The starting design was a nanobody (VHH) against a DUF1801 domain-containing protein from Proteiniclasticum sediminis. Nothing here was measured for binding: every structure and effect came from a prediction model.

Target: MKENEQEDPMMPNEIDAYIAACPAEVQEKLKALREVIREEAPLAKEKISYGLPTFHQEQNLIHFAAFEGHIGVYPGSEAMEVFAEELKGYSTSKGTIRIPLTEPLPFPLIRRIVQYRLKAVEALKEERKRKKAEKAAQKKS

Starting nanobody: QVQLVESGGGLVQAGGSLRLSCAASGSISDVHAVGWYRQAPGKQRELVAAILGGYLIIYADSVKGRFTLSRDNAKNTVYLQMNSLKPEDTAVYYCNVKSEGEYWGQGTQVTVSS

Structure prediction before any mutation:
């Protein structure tokens, strides 16, 4: 039986602290990235998840991180497949887009990825609502 | 596939120091977080210190100023320098890496006698 959850003691301002720890040039890029995501997903909540700055709405929408030579953007594996053609110019892995610090962030693409992710989490929300209604109907008597 | 091996635990007098090491079996790129957790008997596992991404190091309030987390990327190793040890630091210390998956070491016992 789980009494306590697996939570980090990290407190409010987590993404602010994450960004502030970065070199100045990286900070500016992360602030711009964060703002673009906020504009596309104004209802999403910001937190640290899996050690990554995270936007969450119904589930995790997108993560980002700073590394020594690049910024990582994590839109989920399905989004990586959907946008595969547009991602051909980047180093990628199963769930990661790596954007060299020497390159501008591809904000138009990032906006479309966030828009896609929002549609996906809304579809999940509707599926959950349908399942809840079915379970409630089964229990009526 | 990452395998983690902790070392450096042991018995030490209060006020003493220990240095824990965690070596990874392979190259680690884009590690989201790496650090140390600890678990004392009858208590929940708690975060001690972690490096998030490439830059931010965080510490539990109970260890700030006494413990220092550092990394040697050439050796795929992270270290936890533990100074001014107290009996309440007694626990099993676990190395943890968060990347595509999550990995835990086997744990190393630290016992601080009064």
């Amino acid at each position: 039986m789980k009494e306590n959850e697996q939570e980090d003691p990290m407190m409010p301002n987590e993404i602010d602290a994450y960004i502030a720890a970065c070199p100045a040039e990286v900070q500016e890029k992360l602030k711009a990235l964060r703002e673009v995501i906020r504009e596309e997903a104004p209802l999403a909540k910001e937190k640290i998840s899996y050690g990554l700055p995270t936007f969450h709405q119904e589930q995790n929408l997108i993560h980002f991180a700073a590394f020594e030579g690049h910024i990582g953007v994590y839109p989920g594996s399905e989004a990586m497949e959907v946008f595969a053609e547009e991602l051909k110019g980047y180093s990628t892995s199963k769930g990661t887009i790596r954007i060299p610090l020497t390159e501008p962030l591809p904000f138009p693409l990032i906006r479309r990825i966030v828009q896609y992710r929002l549609k996906a989490v809304e579809a999940l929300k509707e599926e959950r609502k349908r399942k809840k209604a079915e379970k409630a109907a089964q229990k009526k008597s | 596939q990452v395998q983690l091996v902790e070392s450096g635990g042991g018995l030490v007098q209060a006020g003493g120091s220990l240095r824990l090491s965690c070596a990874a079996s392979g190259s680690i790129s884009d590690v989201h977080a790496v650090g140390w957790y600890r678990q004392a008997p009858g208590k929940q596992r708690e975060l001690v210190a972690a490096i998030l991404g490439g830059y931010l190091i965080i510490y539990a309030d109970s260890v700030k100023g006494r413990f220092t987390l550092s990394r040697d990327n050439a050796k795929n190793t992270v270290y936890l320098q533990m100074n001014s040890l107290k009996p309440e630091d007694t626990a099993v210390y676990y190395c943890n890496v968060k990347s595509e998956g999550e990995y835990w070491g086997q744990g190393t016992q630290v016992t601080v006698s009064s």

Numbering runs sequentially along each chain, without an antibody numbering scheme. The nanobody's CDR2 residues Leu52, Tyr55 and Leu56 lay against the target's Ala17–Pro23 stretch, and its Gly54 backbone hydrogen-bonded to that of target Ala66. In CDR1, Asp30 formed a salt bridge with target Arg98, while His32 met target Leu52 and Tyr74. CDR3's Lys98 rested on target Tyr50, and framework residues reached target Asp8. Each variant was built on the best design so far, called the template.

## Variant 1: Gly53Leu

For binding to the target, Gly53Leu in CDR2 was predicted to be severely detrimental. The glycine had only grazed target Tyr18, Ala66 and Phe67, whereas leucine pressed against Tyr18, Ala65 and Phe67. Binder His32 gained a hydrogen bond to the target Tyr50 backbone but lost target Tyr74, and binder Leu52 lost target Tyr18. The added bulk probably displaced its neighbors.

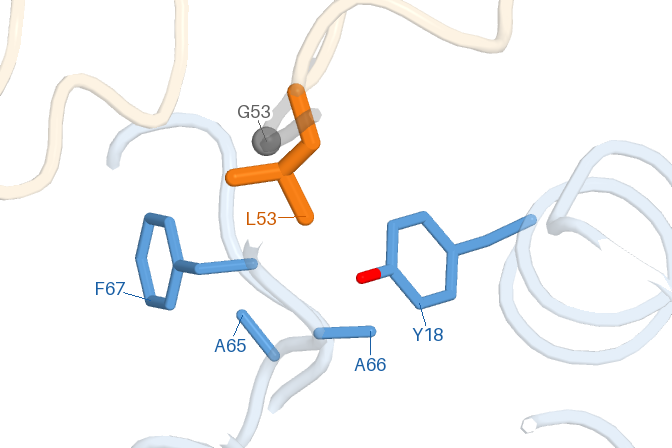
Gly53Leu near target Tyr18, Ala65, Ala66 and Phe67, with the old residue gray, the new one orange and the target's residues blue. Throughout, dashed lines are the polar contacts of just the one model drawn; a bond that most other predictions lack is treated as absent in the text.

## Variant 2: Leu52Pro

The model suggested that Leu52Pro may leave the binder far less potent at binding than the template. This CDR2 leucine had leaned on target Tyr18, and with proline no reliable pose emerged. Proline restricts the backbone and lacks an amide hydrogen, so it may have distorted the loop.

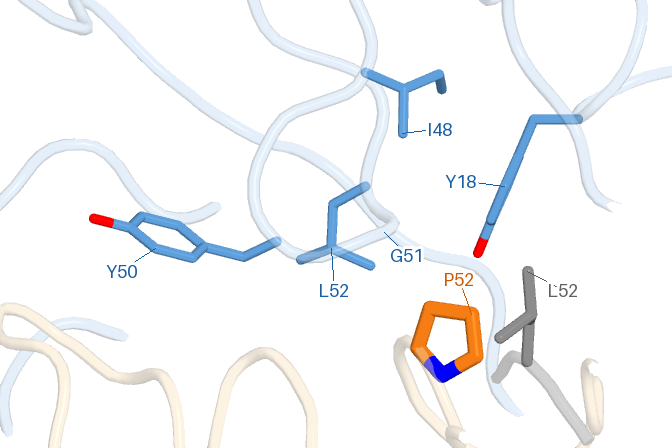
Leu52Pro with target Tyr18, Ile48, Tyr50, Gly51 and Leu52.

## Variant 3: Val31Ala

Computationally, the binder carrying Val31Ala in CDR1 bound favorably compared with the template. Both residues merely brushed target Phe67, so direct contact did not explain the gain.

The surroundings shifted, though. Binder Asp30 settled against target His70, binder Leu52 moved from target Tyr18 to Gly51, and the binder's Gly53 backbone gained a hydrogen bond to target Tyr18. Contacts from binder Tyr55 to target Ala21 and from binder Lys98 to target Tyr50 disappeared. This variant became the template.

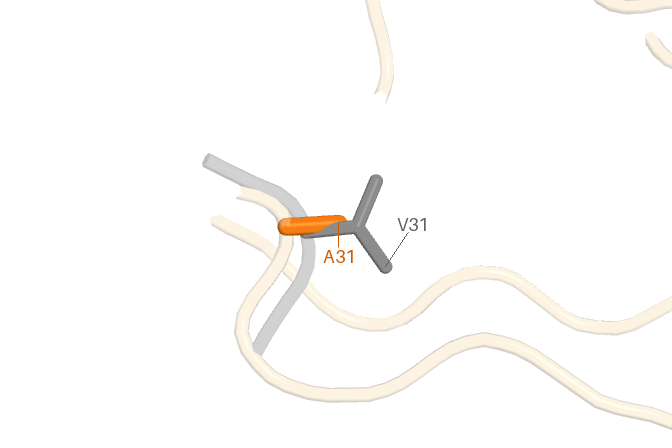
Val31Ala, with no target residue close enough to be drawn.

## Variant 4: Gly53Ile

Gly53Ile was modelled as highly detrimental to binding. In the template, the glycine's backbone hydrogen-bonded to target Tyr18 and to the backbone of target Gly51. The isoleucine variant could not be placed with confidence, plausibly because a branched side chain prevented such a close approach.

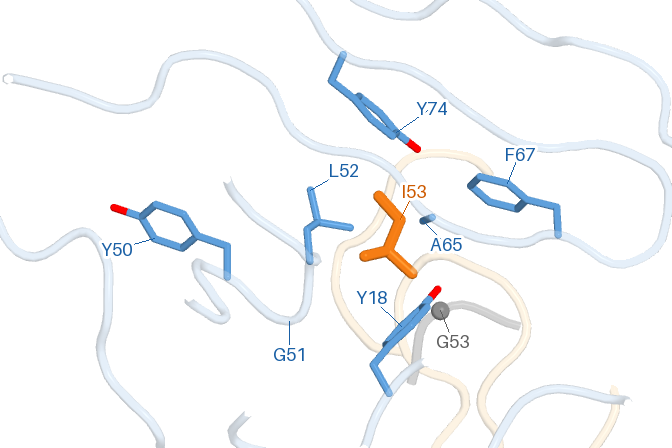
Gly53Ile among target Tyr18, Tyr50, Gly51, Leu52, Ala65, Phe67 and Tyr74.

## Variant 5: Tyr55Glu

By prediction, Tyr55Glu may make the binder much less potent at binding than the template. The CDR2 tyrosine had covered target Cys22, Pro23, Ala66 and Phe67 and hydrogen-bonded to the Glu68 backbone. Glutamate gave no dependable pose. It likely suited this mostly nonpolar patch poorly, replacing a broad ring with a negative charge near an acidic residue.

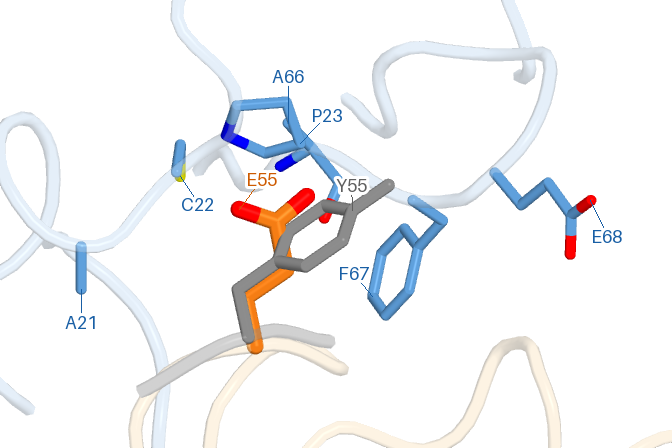
Tyr55Glu laid onto the earlier design's pose, beside target Ala21, Cys22, Pro23, Ala66, Phe67 and Glu68.

## Variant 6: Leu52Phe

In the computation, the binder with Leu52Phe bound comparably to the template. Phenylalanine kept leucine's contact with target Gly51 and also reached Tyr18. Binder Gly54 and Tyr55 gained hydrogen bonds to the backbone of target Ala66 and Phe67, respectively, and Tyr55 regained target Ala21. However, binder Gly53 lost its hydrogen bonds. The gains and losses appeared to cancel, and the template stayed.

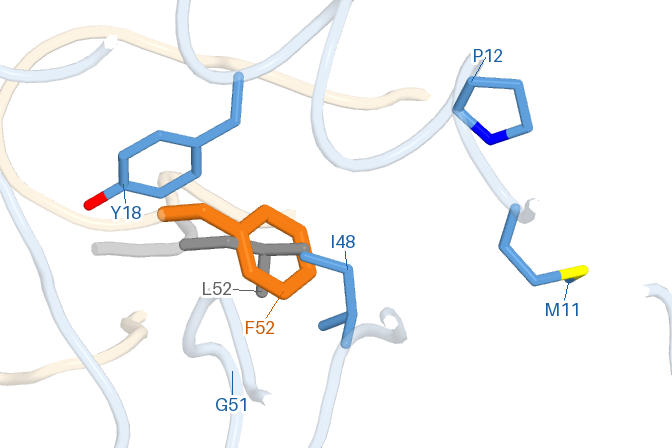
Leu52Phe with target Met11, Pro12, Tyr18, Ile48 and Gly51.

## Variant 7: Gly54Glu

For binding, Gly54Glu in CDR2 was predicted to be neutral. The template's glycine had only skimmed target Ala66 and Phe67. Glutamate made a backbone hydrogen bond with Ala66 and lay against Phe67 and Glu68, bringing like charges together.

Elsewhere, contacts with target Tyr18, Ala21 and Tyr50 returned, while binder Leu52 left target Gly51 and binder Gly53 lost its hydrogen bonds. Those losses and the repulsion may have offset the gains. The mutation was not kept.

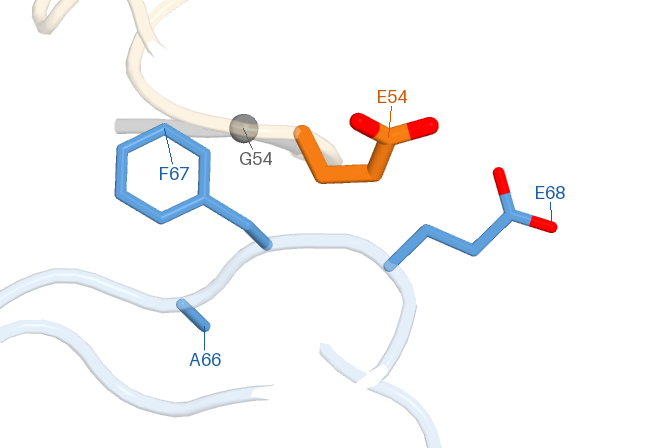
Gly54Glu beside target Ala66, Phe67 and Glu68.

## Variant 8: His32Tyr

According to the model, His32Tyr in CDR1 may render the binder more potent at binding than the template. Histidine had touched target Leu52 and Tyr74, and tyrosine kept these while adding Tyr50. The larger ring probably filled this aromatic, hydrophobic patch more completely. The mutation joined Val31Ala in the template.

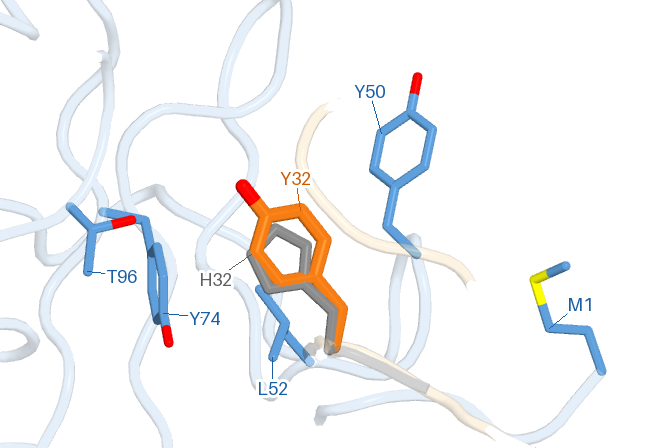
His32Tyr with target Met1, Tyr50, Leu52, Tyr74 and Thr96.

## Variant 9: Gly53Pro

Computationally, the Gly53Pro binder bound very unfavorably compared with the template. Glycine's backbone bonds to target Tyr18 and Gly51 gave way to an uncertain pose. Proline cannot donate a backbone hydrogen bond or adopt many of glycine's conformations, and its ring may also have crowded the site.

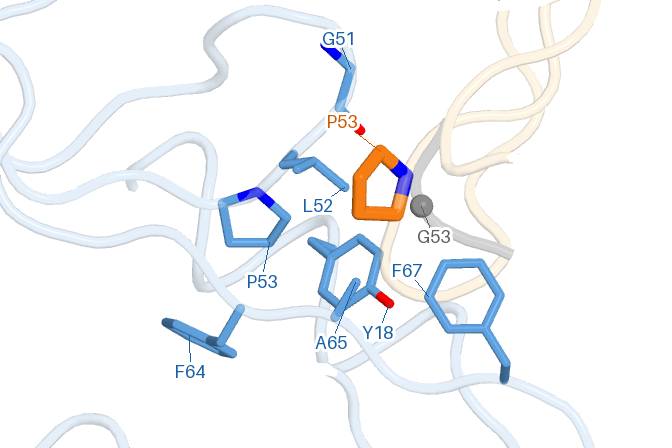
Gly53Pro laid onto the earlier design's pose, among target Tyr18, Gly51, Leu52, Pro53, Phe64, Ala65 and Phe67.

## Variant 10: Ala31Trp

Ala31Trp was computed to be neutral for binding. Despite its size, tryptophan made only the same glancing contact with target Phe67 as alanine. The side chain presumably pointed away from the interface, and alanine stayed.

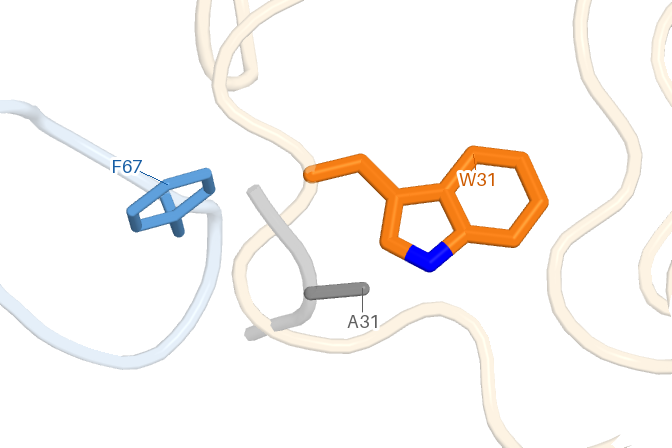
Ala31Trp near target Phe67.

## Variant 11: Gly53Met

The prediction was that Gly53Met may render the binder far less potent at binding than the template. Where glycine had hydrogen-bonded to target Tyr18 and Gly51, methionine yielded no trustworthy arrangement. Methionine is unbranched and flexible, which suggested that the trouble here went beyond branching or rigidity.

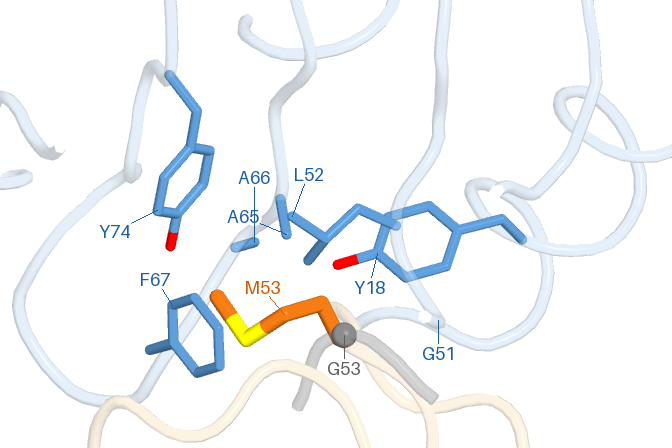
Gly53Met laid onto the earlier design's pose, among target Tyr18, Gly51, Leu52, Ala65, Ala66, Phe67 and Tyr74.

## Variant 12: Leu52Val

As modelled, the binder carrying Leu52Val bound unfavorably compared with the template. Valine retained the contact with target Gly51 and added Ile48, and binder Ser99 gained a backbone hydrogen bond to target Tyr50. The contacts therefore did not explain the drop. Since phenylalanine was tolerated and proline was not, this position may need a longer hydrophobic side chain.

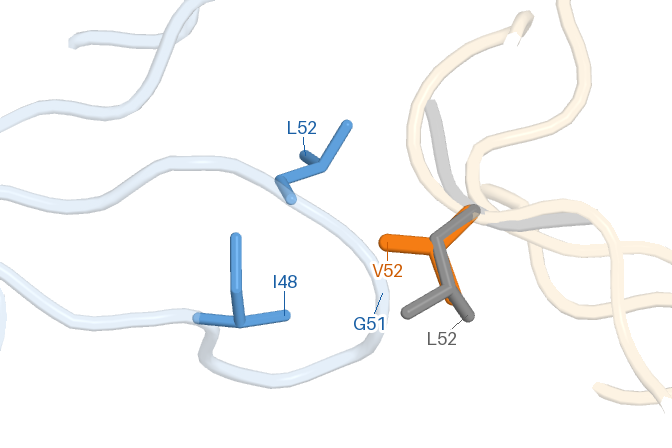
Leu52Val with target Ile48, Gly51 and Leu52.

## Variant 13: Ala31Tyr

For binding to the target, Ala31Tyr was expected to be neutral. Like alanine, tyrosine scarcely reached target Phe67. In CDR3, Ser99 and Gly101 gained backbone hydrogen bonds to target Tyr50 and Glu102 came against it, while binder Asp30 lost target His70. The template was unchanged.

With large rings doing as well as alanine, valine's disadvantage was unlikely to be size. Its branching next to the backbone may have suited CDR1 less well.

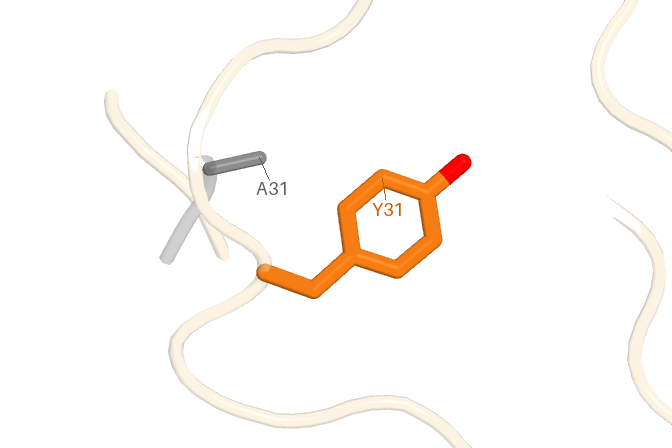
Ala31Tyr, with no target residue near enough to be shown.

## Variant 14: Gly53Lys

Modelling indicated that Gly53Lys may make the binder much less potent at binding than the template. Glycine's hydrogen bonds to target Tyr18 and Gly51 were again replaced by an unreliable pose. Burying a charge would be costly, but uncharged replacements had also fared badly, so lack of room was the likelier shared cause.

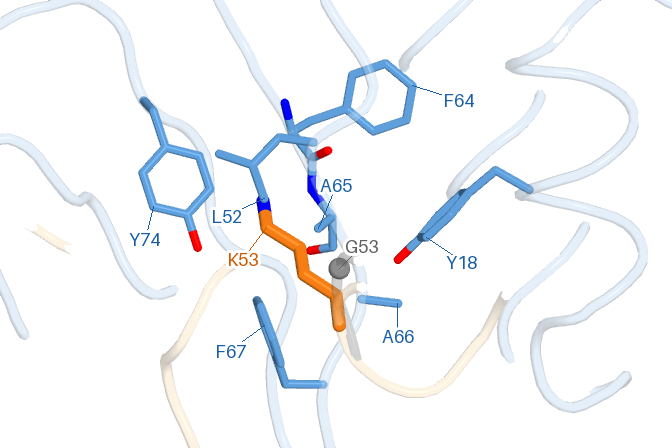
Gly53Lys laid onto the earlier design's pose, among target Tyr18, Leu52, Phe64, Ala65, Ala66, Phe67 and Tyr74.

## Variant 15: Gly54Ala

Computationally, the binder carrying Gly54Ala bound favorably compared with the template. In place of glycine's faint contacts, alanine made a backbone hydrogen bond with target Ala66 and sat against Phe67. The backbones of binder Ser99, Gly101 and Glu102 also hydrogen-bonded to target Tyr50. Binder Asp30 lost contact with target Phe67 and His70, and binder Tyr55 with Phe67.

A methyl group apparently offered the local contacts that glutamate had made, without a charge beside target Glu68. The mutation was kept.

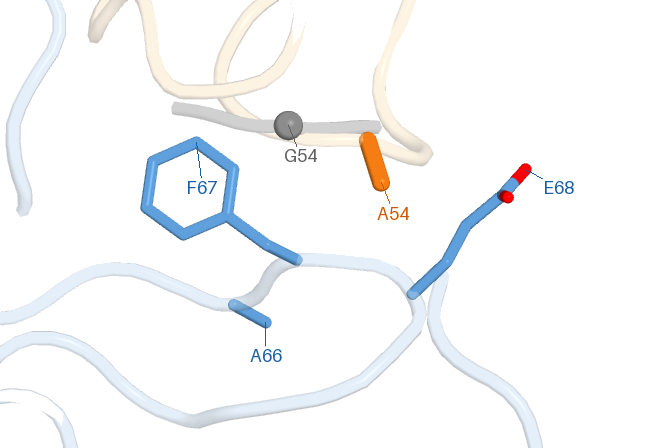
Gly54Ala beside target Ala66, Phe67 and Glu68.

## The resulting design

The best design combined Val31Ala, His32Tyr and Gly54Ala. It was predicted to bind far better than the starting nanobody, with a confidently modelled interface.

Final nanobody: QVQLVESGGGLVQAGGSLRLSCAASGSISDAYAVGWYRQAPGKQRELVAAILGAYLIIYADSVKGRFTLSRDNAKNTVYLQMNSLKPEDTAVYYCNVKSEGEYWGQGTQVTVSS

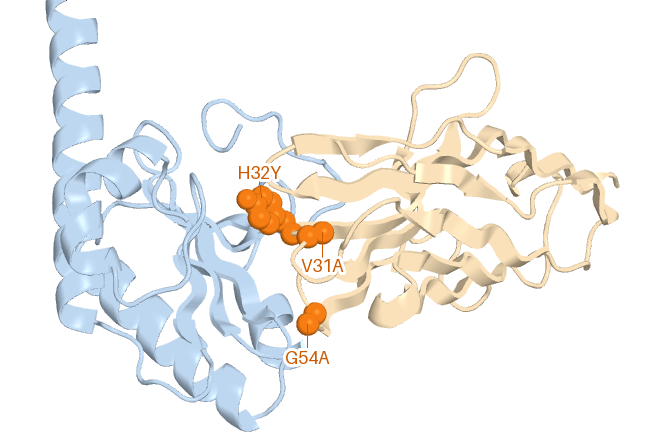
The whole final complex, with the target pale blue, the binder pale orange and the side chains that differ from the start as orange spheres.

## What the target wants from a binder

The predictions favored a closely fitted CDR2. Binder position 52 preferred leucine or phenylalanine near target Tyr18, and position 53 needed glycine among the residues tried. Position 54 did best with a small, uncharged alanine against target Phe67, its backbone bonded to Ala66. Tyrosine at 55 covered target Ala21, Cys22, Pro23 and Ala66.

In CDR1, the predictions favored tyrosine at 32 against target Tyr50, Leu52 and Tyr74, while position 31 accepted alanine or a large aromatic residue. The binder's Asp30 salt bridge to target Arg98, its Leu56 contact with target Tyr18 and Ala21, and its CDR3 contacts around target Tyr50 also supported the modelled interface, although those residues were never mutated.

The substitutions to avoid, by these predictions, were bulky residues or proline at binder position 53, proline or valine at 52, glutamate at 55, and a return to valine at 31.